Designing a minibinder against a Hahella DUF6843 protein

The target was a DUF6843 domain-containing protein from Hahella, possibly a single domain of it. Its binding site was an exposed β-strand and the surrounding loops, approached by a 67-residue minibinder.

Target sequence: MNKLPICLLLTSMSLVAACGQKAASPEPEIYLLPDNFVGKFYILFNTPAGEPVRHEKESRIYDIPPSGVLLTQGELNEGWIAAEDVKYYYVREDGQRVEIKGRWTTSLDDTAENRNDPELTIFGGGVGVISDPSIPCSVTYQSYYVGLKADVLEGKNQFGLDEYLDKHPFQCPMK

Starting binder sequence: GIVVLEAPADPEQIPAIARAIKSYPTADKVIVKLSGSMREFLEVAEEVASRLPPDQHVVFENEDPNR

Folding the sequences together gives this model.
Amino acid sequence: MNKLPICLLLTSMSLVAACGQKAASPEPEIYLLPDNFVGKFYILFNTPAGEPVRHEKESRIYDIPPSGVLLTQGELNEGWIAAEDVKYYYVREDGQRVEIKGRWTTSLDDTAENRNDPELTIFGGGVGVISDPSIPCSVTYQSYYVGLKADVLEGKNQFGLDEYLDKHPFQCPMK
Amino acid sequence: GIVVLEAPADPEQIPAIARAIKSYPTADKVIVKLSGSMREFLEVAEEVASRLPPDQHVVFENEDPNR
């Protein structure tokens, strides 16, 4: 028996609990970054060779590898998430999580104030879709940057997702 | 070179967006900034991408992400 037919057999006429629509609001998110990681990072969704979605209680976990590119089998966590429901941490060698609290939510002007700001900050992260000649599918992704405002303004620690895809085998979803 | 296009994430504009992208066959990359909700963005970007030549390098970005 396939999972789909079981839902139909269990309810005479309401498929609310077993086959119901997943919650309208997205799951809370926790991002785990390697200790001392700075720069661009990406999450690539719907990638069969990627990691299964992890959870801690109600929160979805994105465990970012040292490469800065996390492949996940999961779908984009679509929708609006309240600021208090999104957390970013460095994970120290002993496993201690240290929260990254800086957030940049406006356009970043090149000013002396921004170039001198010492606060480590999370920038982005947009949703994108990339179509690259090296792969026979499009890829849905999110992109972020962690680092100093001065470093962003100077273009430091950047890399394109196309650069990654050119260098790494990528398995597209099966039909 | 790099070409940047901007459009609303409007399903009715999918053919026009696809035509605009295809008009730059020699660009090294075409960046398409789509303004709209995440749902509208995904609908438009994925459908346009499915209509493009496989040899074209195209990146769709949501201009107004809600995250």

All structures and binding changes here came from computer prediction, not measurement.

In the starting model, the binder's third strand paired with target residues V127 to S131, while its second helix lay against target L76, E78, V127 and V129. Each design was compared with the parent sequence, the best found up to that point. Edited positions always belong to the binder.

The first design combined L to H at position 42 with R to E at position 67, and was predicted to diminish binding greatly. L42, in the second helix, had rested against target L76, whereas R67, in the terminal loop, had no stable partner. The variant could not be placed confidently on the target. Polar histidine may have spoiled a hydrophobic contact, but neither edit was tested alone.

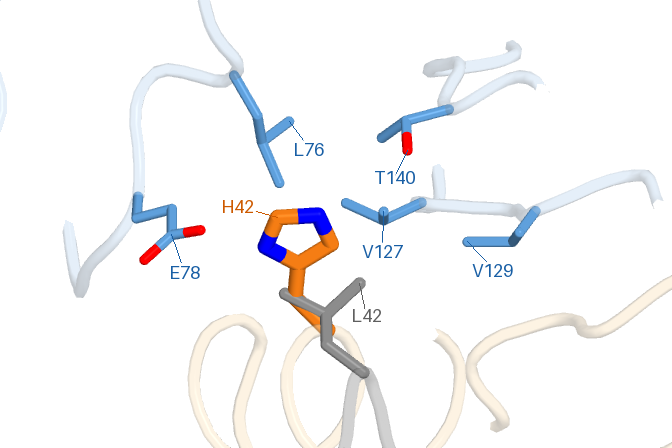
L to H at position 42 near target L76, E78, V127, V129 and T140, with the old side chain gray, the new one orange and target residues blue. Here and below, any dashes link polar atoms that lie close in one sampled model; only those that persist from model to model count as bonds in the text.

Changing E to D at position 61, in the third strand, was predicted to diminish binding sharply. E61 had only grazed target V127 and G128, so its contacts did not explain the loss of a reliable binding model. Aspartate's poor fit to β-strands was one possible cause.

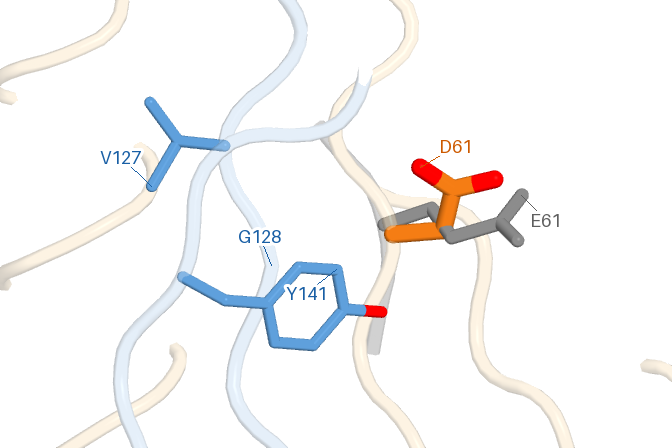
E to D at position 61, with target V127, G128 and Y141.

With V to P at position 58, predicted binding diminished steeply. The backbone of V58 had hydrogen-bonded to that of target S131, and the variant had no dependable bound arrangement. Proline lacks an amide hydrogen and restricts the backbone, so it probably disrupted strand pairing.

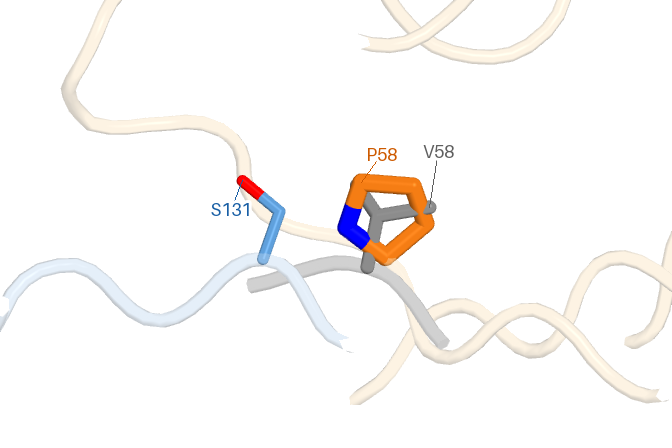
V to P at position 58, laid onto the earlier design's pose, with target S131.

The edit P to D at position 65 was predicted to boost binding. In the terminal loop, P65 had sat against target G126, while D65 only brushed G124 and G126. These lighter contacts did not account for the gain, though a freer loop might have helped. This design became the parent sequence.

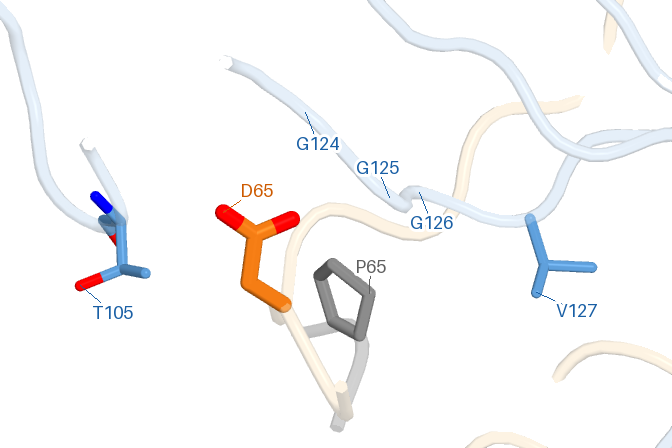
P to D at position 65, with target T105 and G124 to V127.

Replacing A with D at position 45 was predicted to diminish binding severely. A45 had pressed against target V129 from the second helix, and the variant yielded no trustworthy complex. Burying a charge against valine was probably too costly.

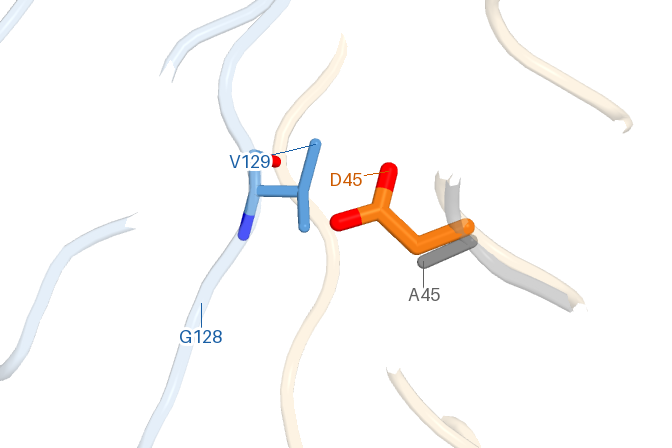
A to D at position 45, laid onto the earlier design's pose, with target G128 and V129.

For H to L at position 57, the prediction was a large boost in binding. Histidine, in the third strand, had contacted target P133 and D162. Leucine kept these and reached I130 and D132, while binder R67 settled against target W104. A nonpolar side chain apparently suited the surface around I130 and P133. The edit joined the parent sequence.

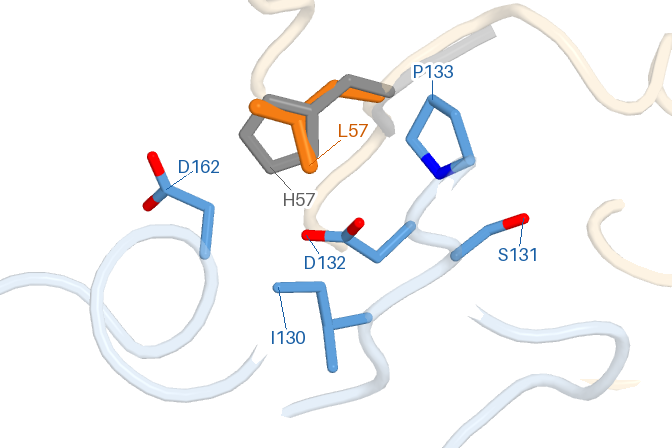
H to L at position 57, with target I130 to P133 and D162.

Changing M to Q at position 38 was predicted to leave binding about the same. Glutamine preserved this helix position's contacts with target L76, E78 and V127 and added a hydrogen bond to the G79 backbone. That bond may merely have offset the loss of hydrophobic character. M38 stayed.

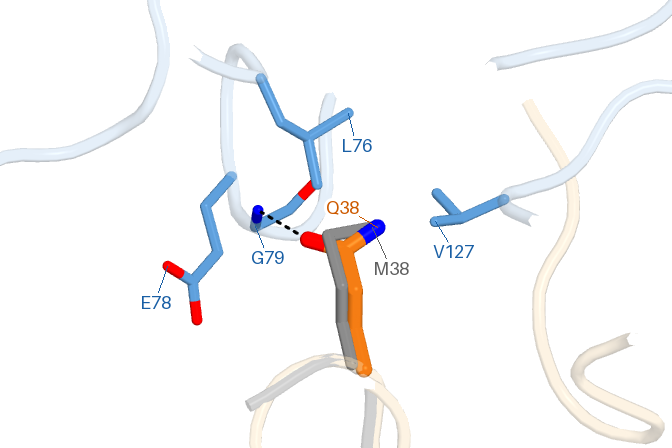
M to Q at position 38, with target L76, E78, G79 and V127.

Together, V to A at position 58 and N to L at position 62 were predicted to boost binding. Both strand positions kept their backbone hydrogen bonds, to target S131 and V127 respectively, and L62 now also packed against V127. Binder R67 lost its contact with target W104 and a salt bridge to target E29. The added hydrophobic packing was a plausible benefit, but the edits' contributions could not be separated. Both entered the parent sequence.

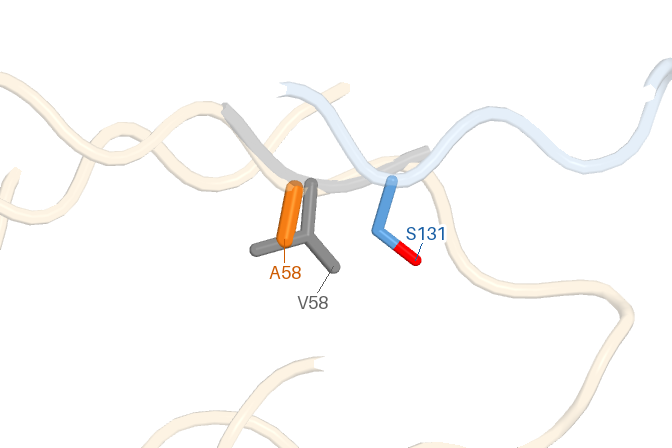
V to A at position 58, with target S131.

The edit A to Q at position 49, in the second helix, was predicted to diminish binding. Alanine had scarcely reached target S131 and S138. Glutamine lay against S138, and binder E46 lost its hydrogen bond to target T140, suggesting that the longer side chain disturbed the helix's fit. The edit was dropped.

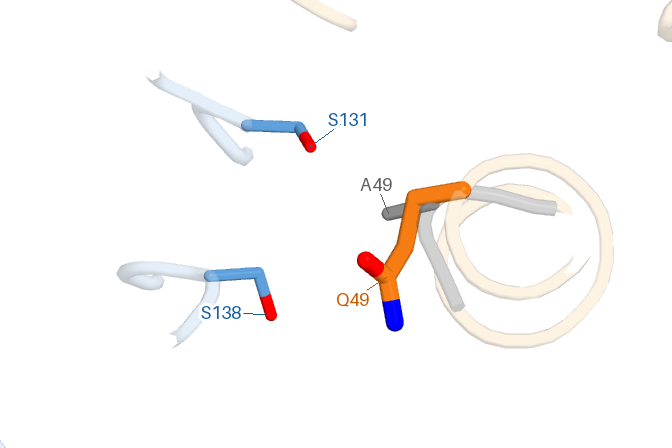
A to Q at position 49, with target S131 and S138.

With A to Y at position 49, predicted binding diminished greatly. Unlike alanine, tyrosine packed against target S131, C137 and S138 and hydrogen-bonded to the S138 backbone. Binder E46 switched from target T140 to S138, and binder R67 bonded to the backbone of target N77 and G79. New contacts thus did not guarantee a better design. Both substitutions suggested limited room here, and A49 remained.

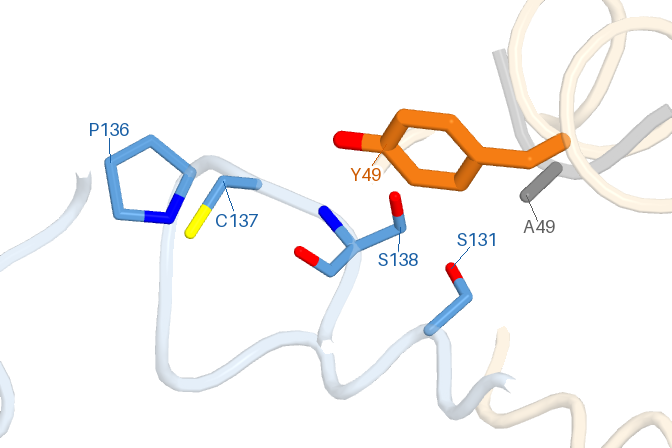
A to Y at position 49, with target S131 and P136 to S138.

Pairing L to K at position 57 with F to S at position 60 was predicted to diminish binding substantially. K57 formed salt bridges with target D132, D162 and D166 but gave up I130. S60 kept the backbone bond to target V129 but lost phenylalanine's packing on it. Binder V59 gained contact with target Y141, while binder L42 left target L76. The salt bridges seemingly could not repay the lost hydrophobic packing, though neither edit could be blamed alone. Both were discarded.

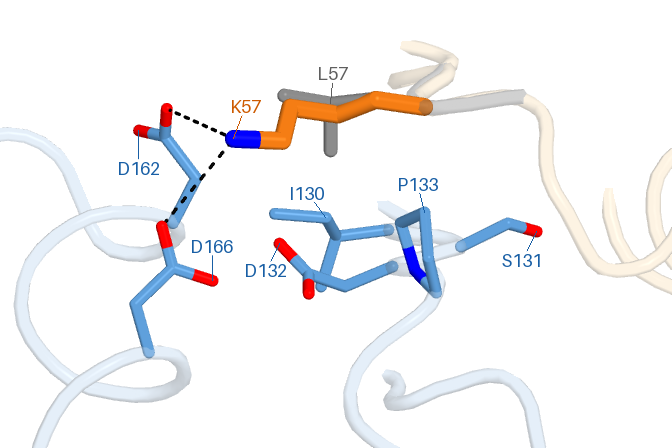
L to K at position 57, with target I130 to P133, D162 and D166.

Substituting A for P at position 54 made little difference to predicted binding. Either residue in this loop only skimmed target P133, consistent with a peripheral role. P54 was retained.

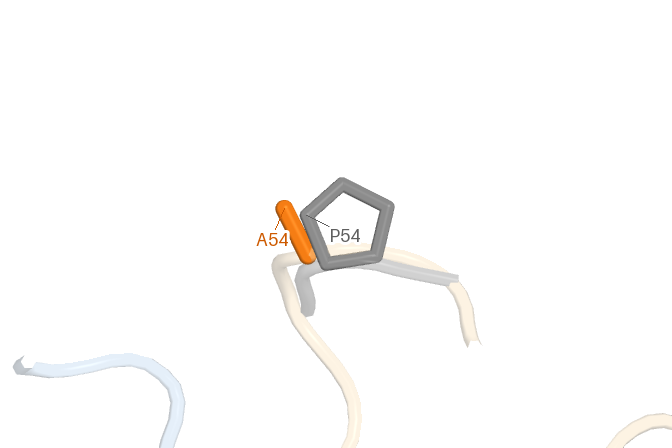
P to A at position 54, with no target residue close enough to be drawn.

The edit E to N at position 46 was predicted to leave binding essentially unchanged. This helix position traded its hydrogen bond with target T140 for one with S138, plus contact with V129. The T140 bond therefore seemed replaceable, and its loss alone was unlikely to explain the results at position 49. E46 stayed.

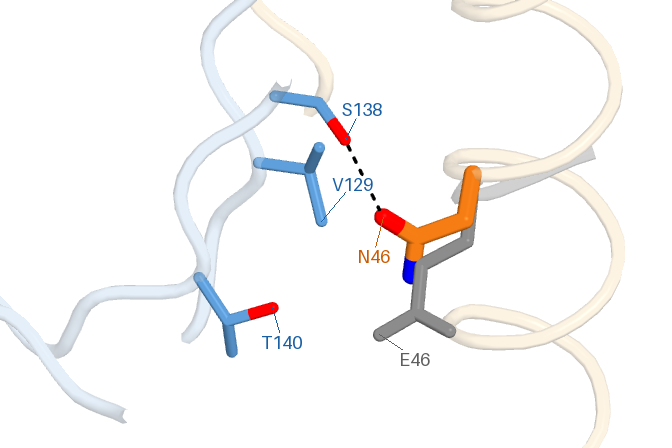
E to N at position 46, with target V129, S138 and T140.

Changing L to I at position 62 was predicted to diminish binding. Both residues made the backbone bond to target V127 and packed against it, so the contacts offered no explanation. Isoleucine, which branches nearer the backbone, may have fitted less well. L62 was kept.

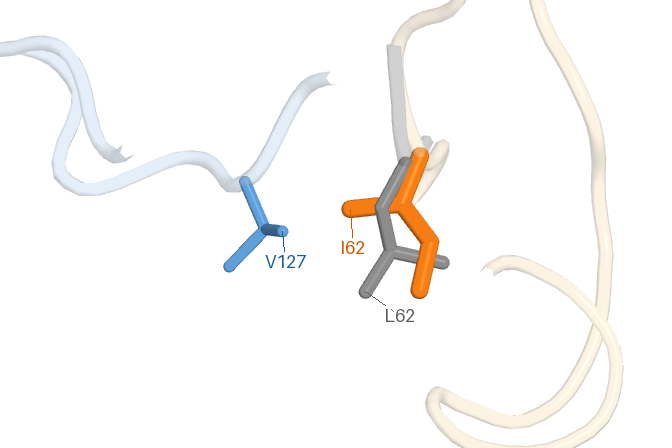
L to I at position 62, with target V127.

With N to F at position 66, predicted binding held about steady. In the terminal loop, asparagine had brushed target W80, whereas phenylalanine rested on T105. The new contact brought no evident advantage, and the edit was not adopted.

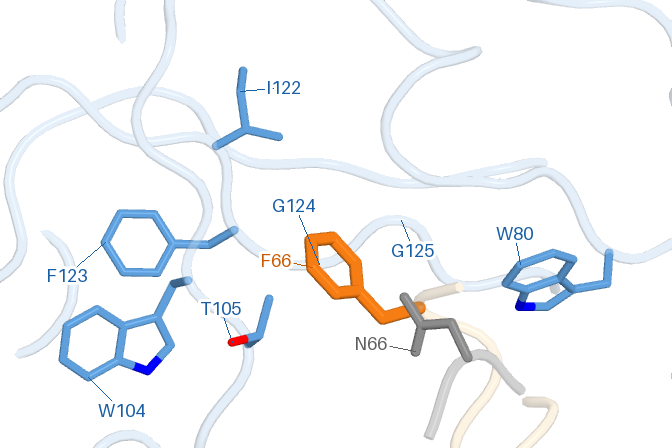
N to F at position 66, with target W80, W104, T105 and I122 to G125.

The best design overall carried H to L at position 57, V to A at position 58, N to L at position 62 and P to D at position 65. It was predicted to bind far better than the starting binder, with a confidently modelled interface.

Final binder sequence: GIVVLEAPADPEQIPAIARAIKSYPTADKVIVKLSGSMREFLEVAEEVASRLPPDQLAVFELEDDNR

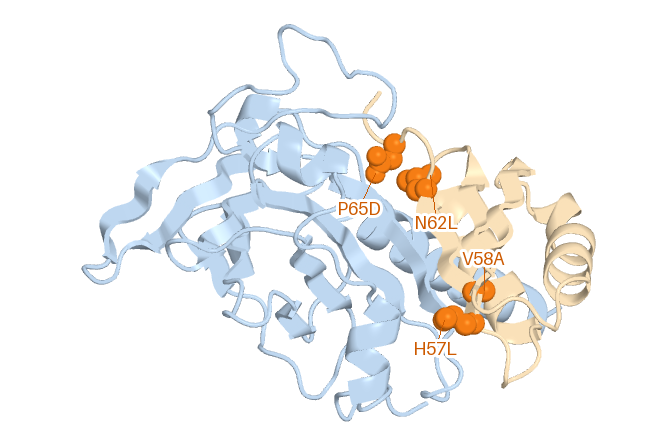
The final complex, with the target pale blue, the binder pale orange and side chains that differ from the start as orange spheres.

For this target, the predictions favored a binder strand paired through the backbone at positions 58, 60 and 62 with target S131, V129 and V127. Nonpolar side chains accompanied that pairing: binder L57 and V59 against target I130, F60 against V129, and leucine rather than isoleucine at position 62 against V127. The favored helix placed binder F41, L42 and A45 over target V127, L76 and V129, with a small residue at position 49. Salt bridges from binder K29 and R39 to target D162 and E78 were also present, though untested.

Positions 38, 46, 54 and 66 tolerated the replacements tried, and aspartate was preferred to proline at position 65. The predictions argued against proline at position 58, aspartate at 45 or 61, bulk at 49, and the paired edits that put polar residues at 42 and 67 or at 57 and 60.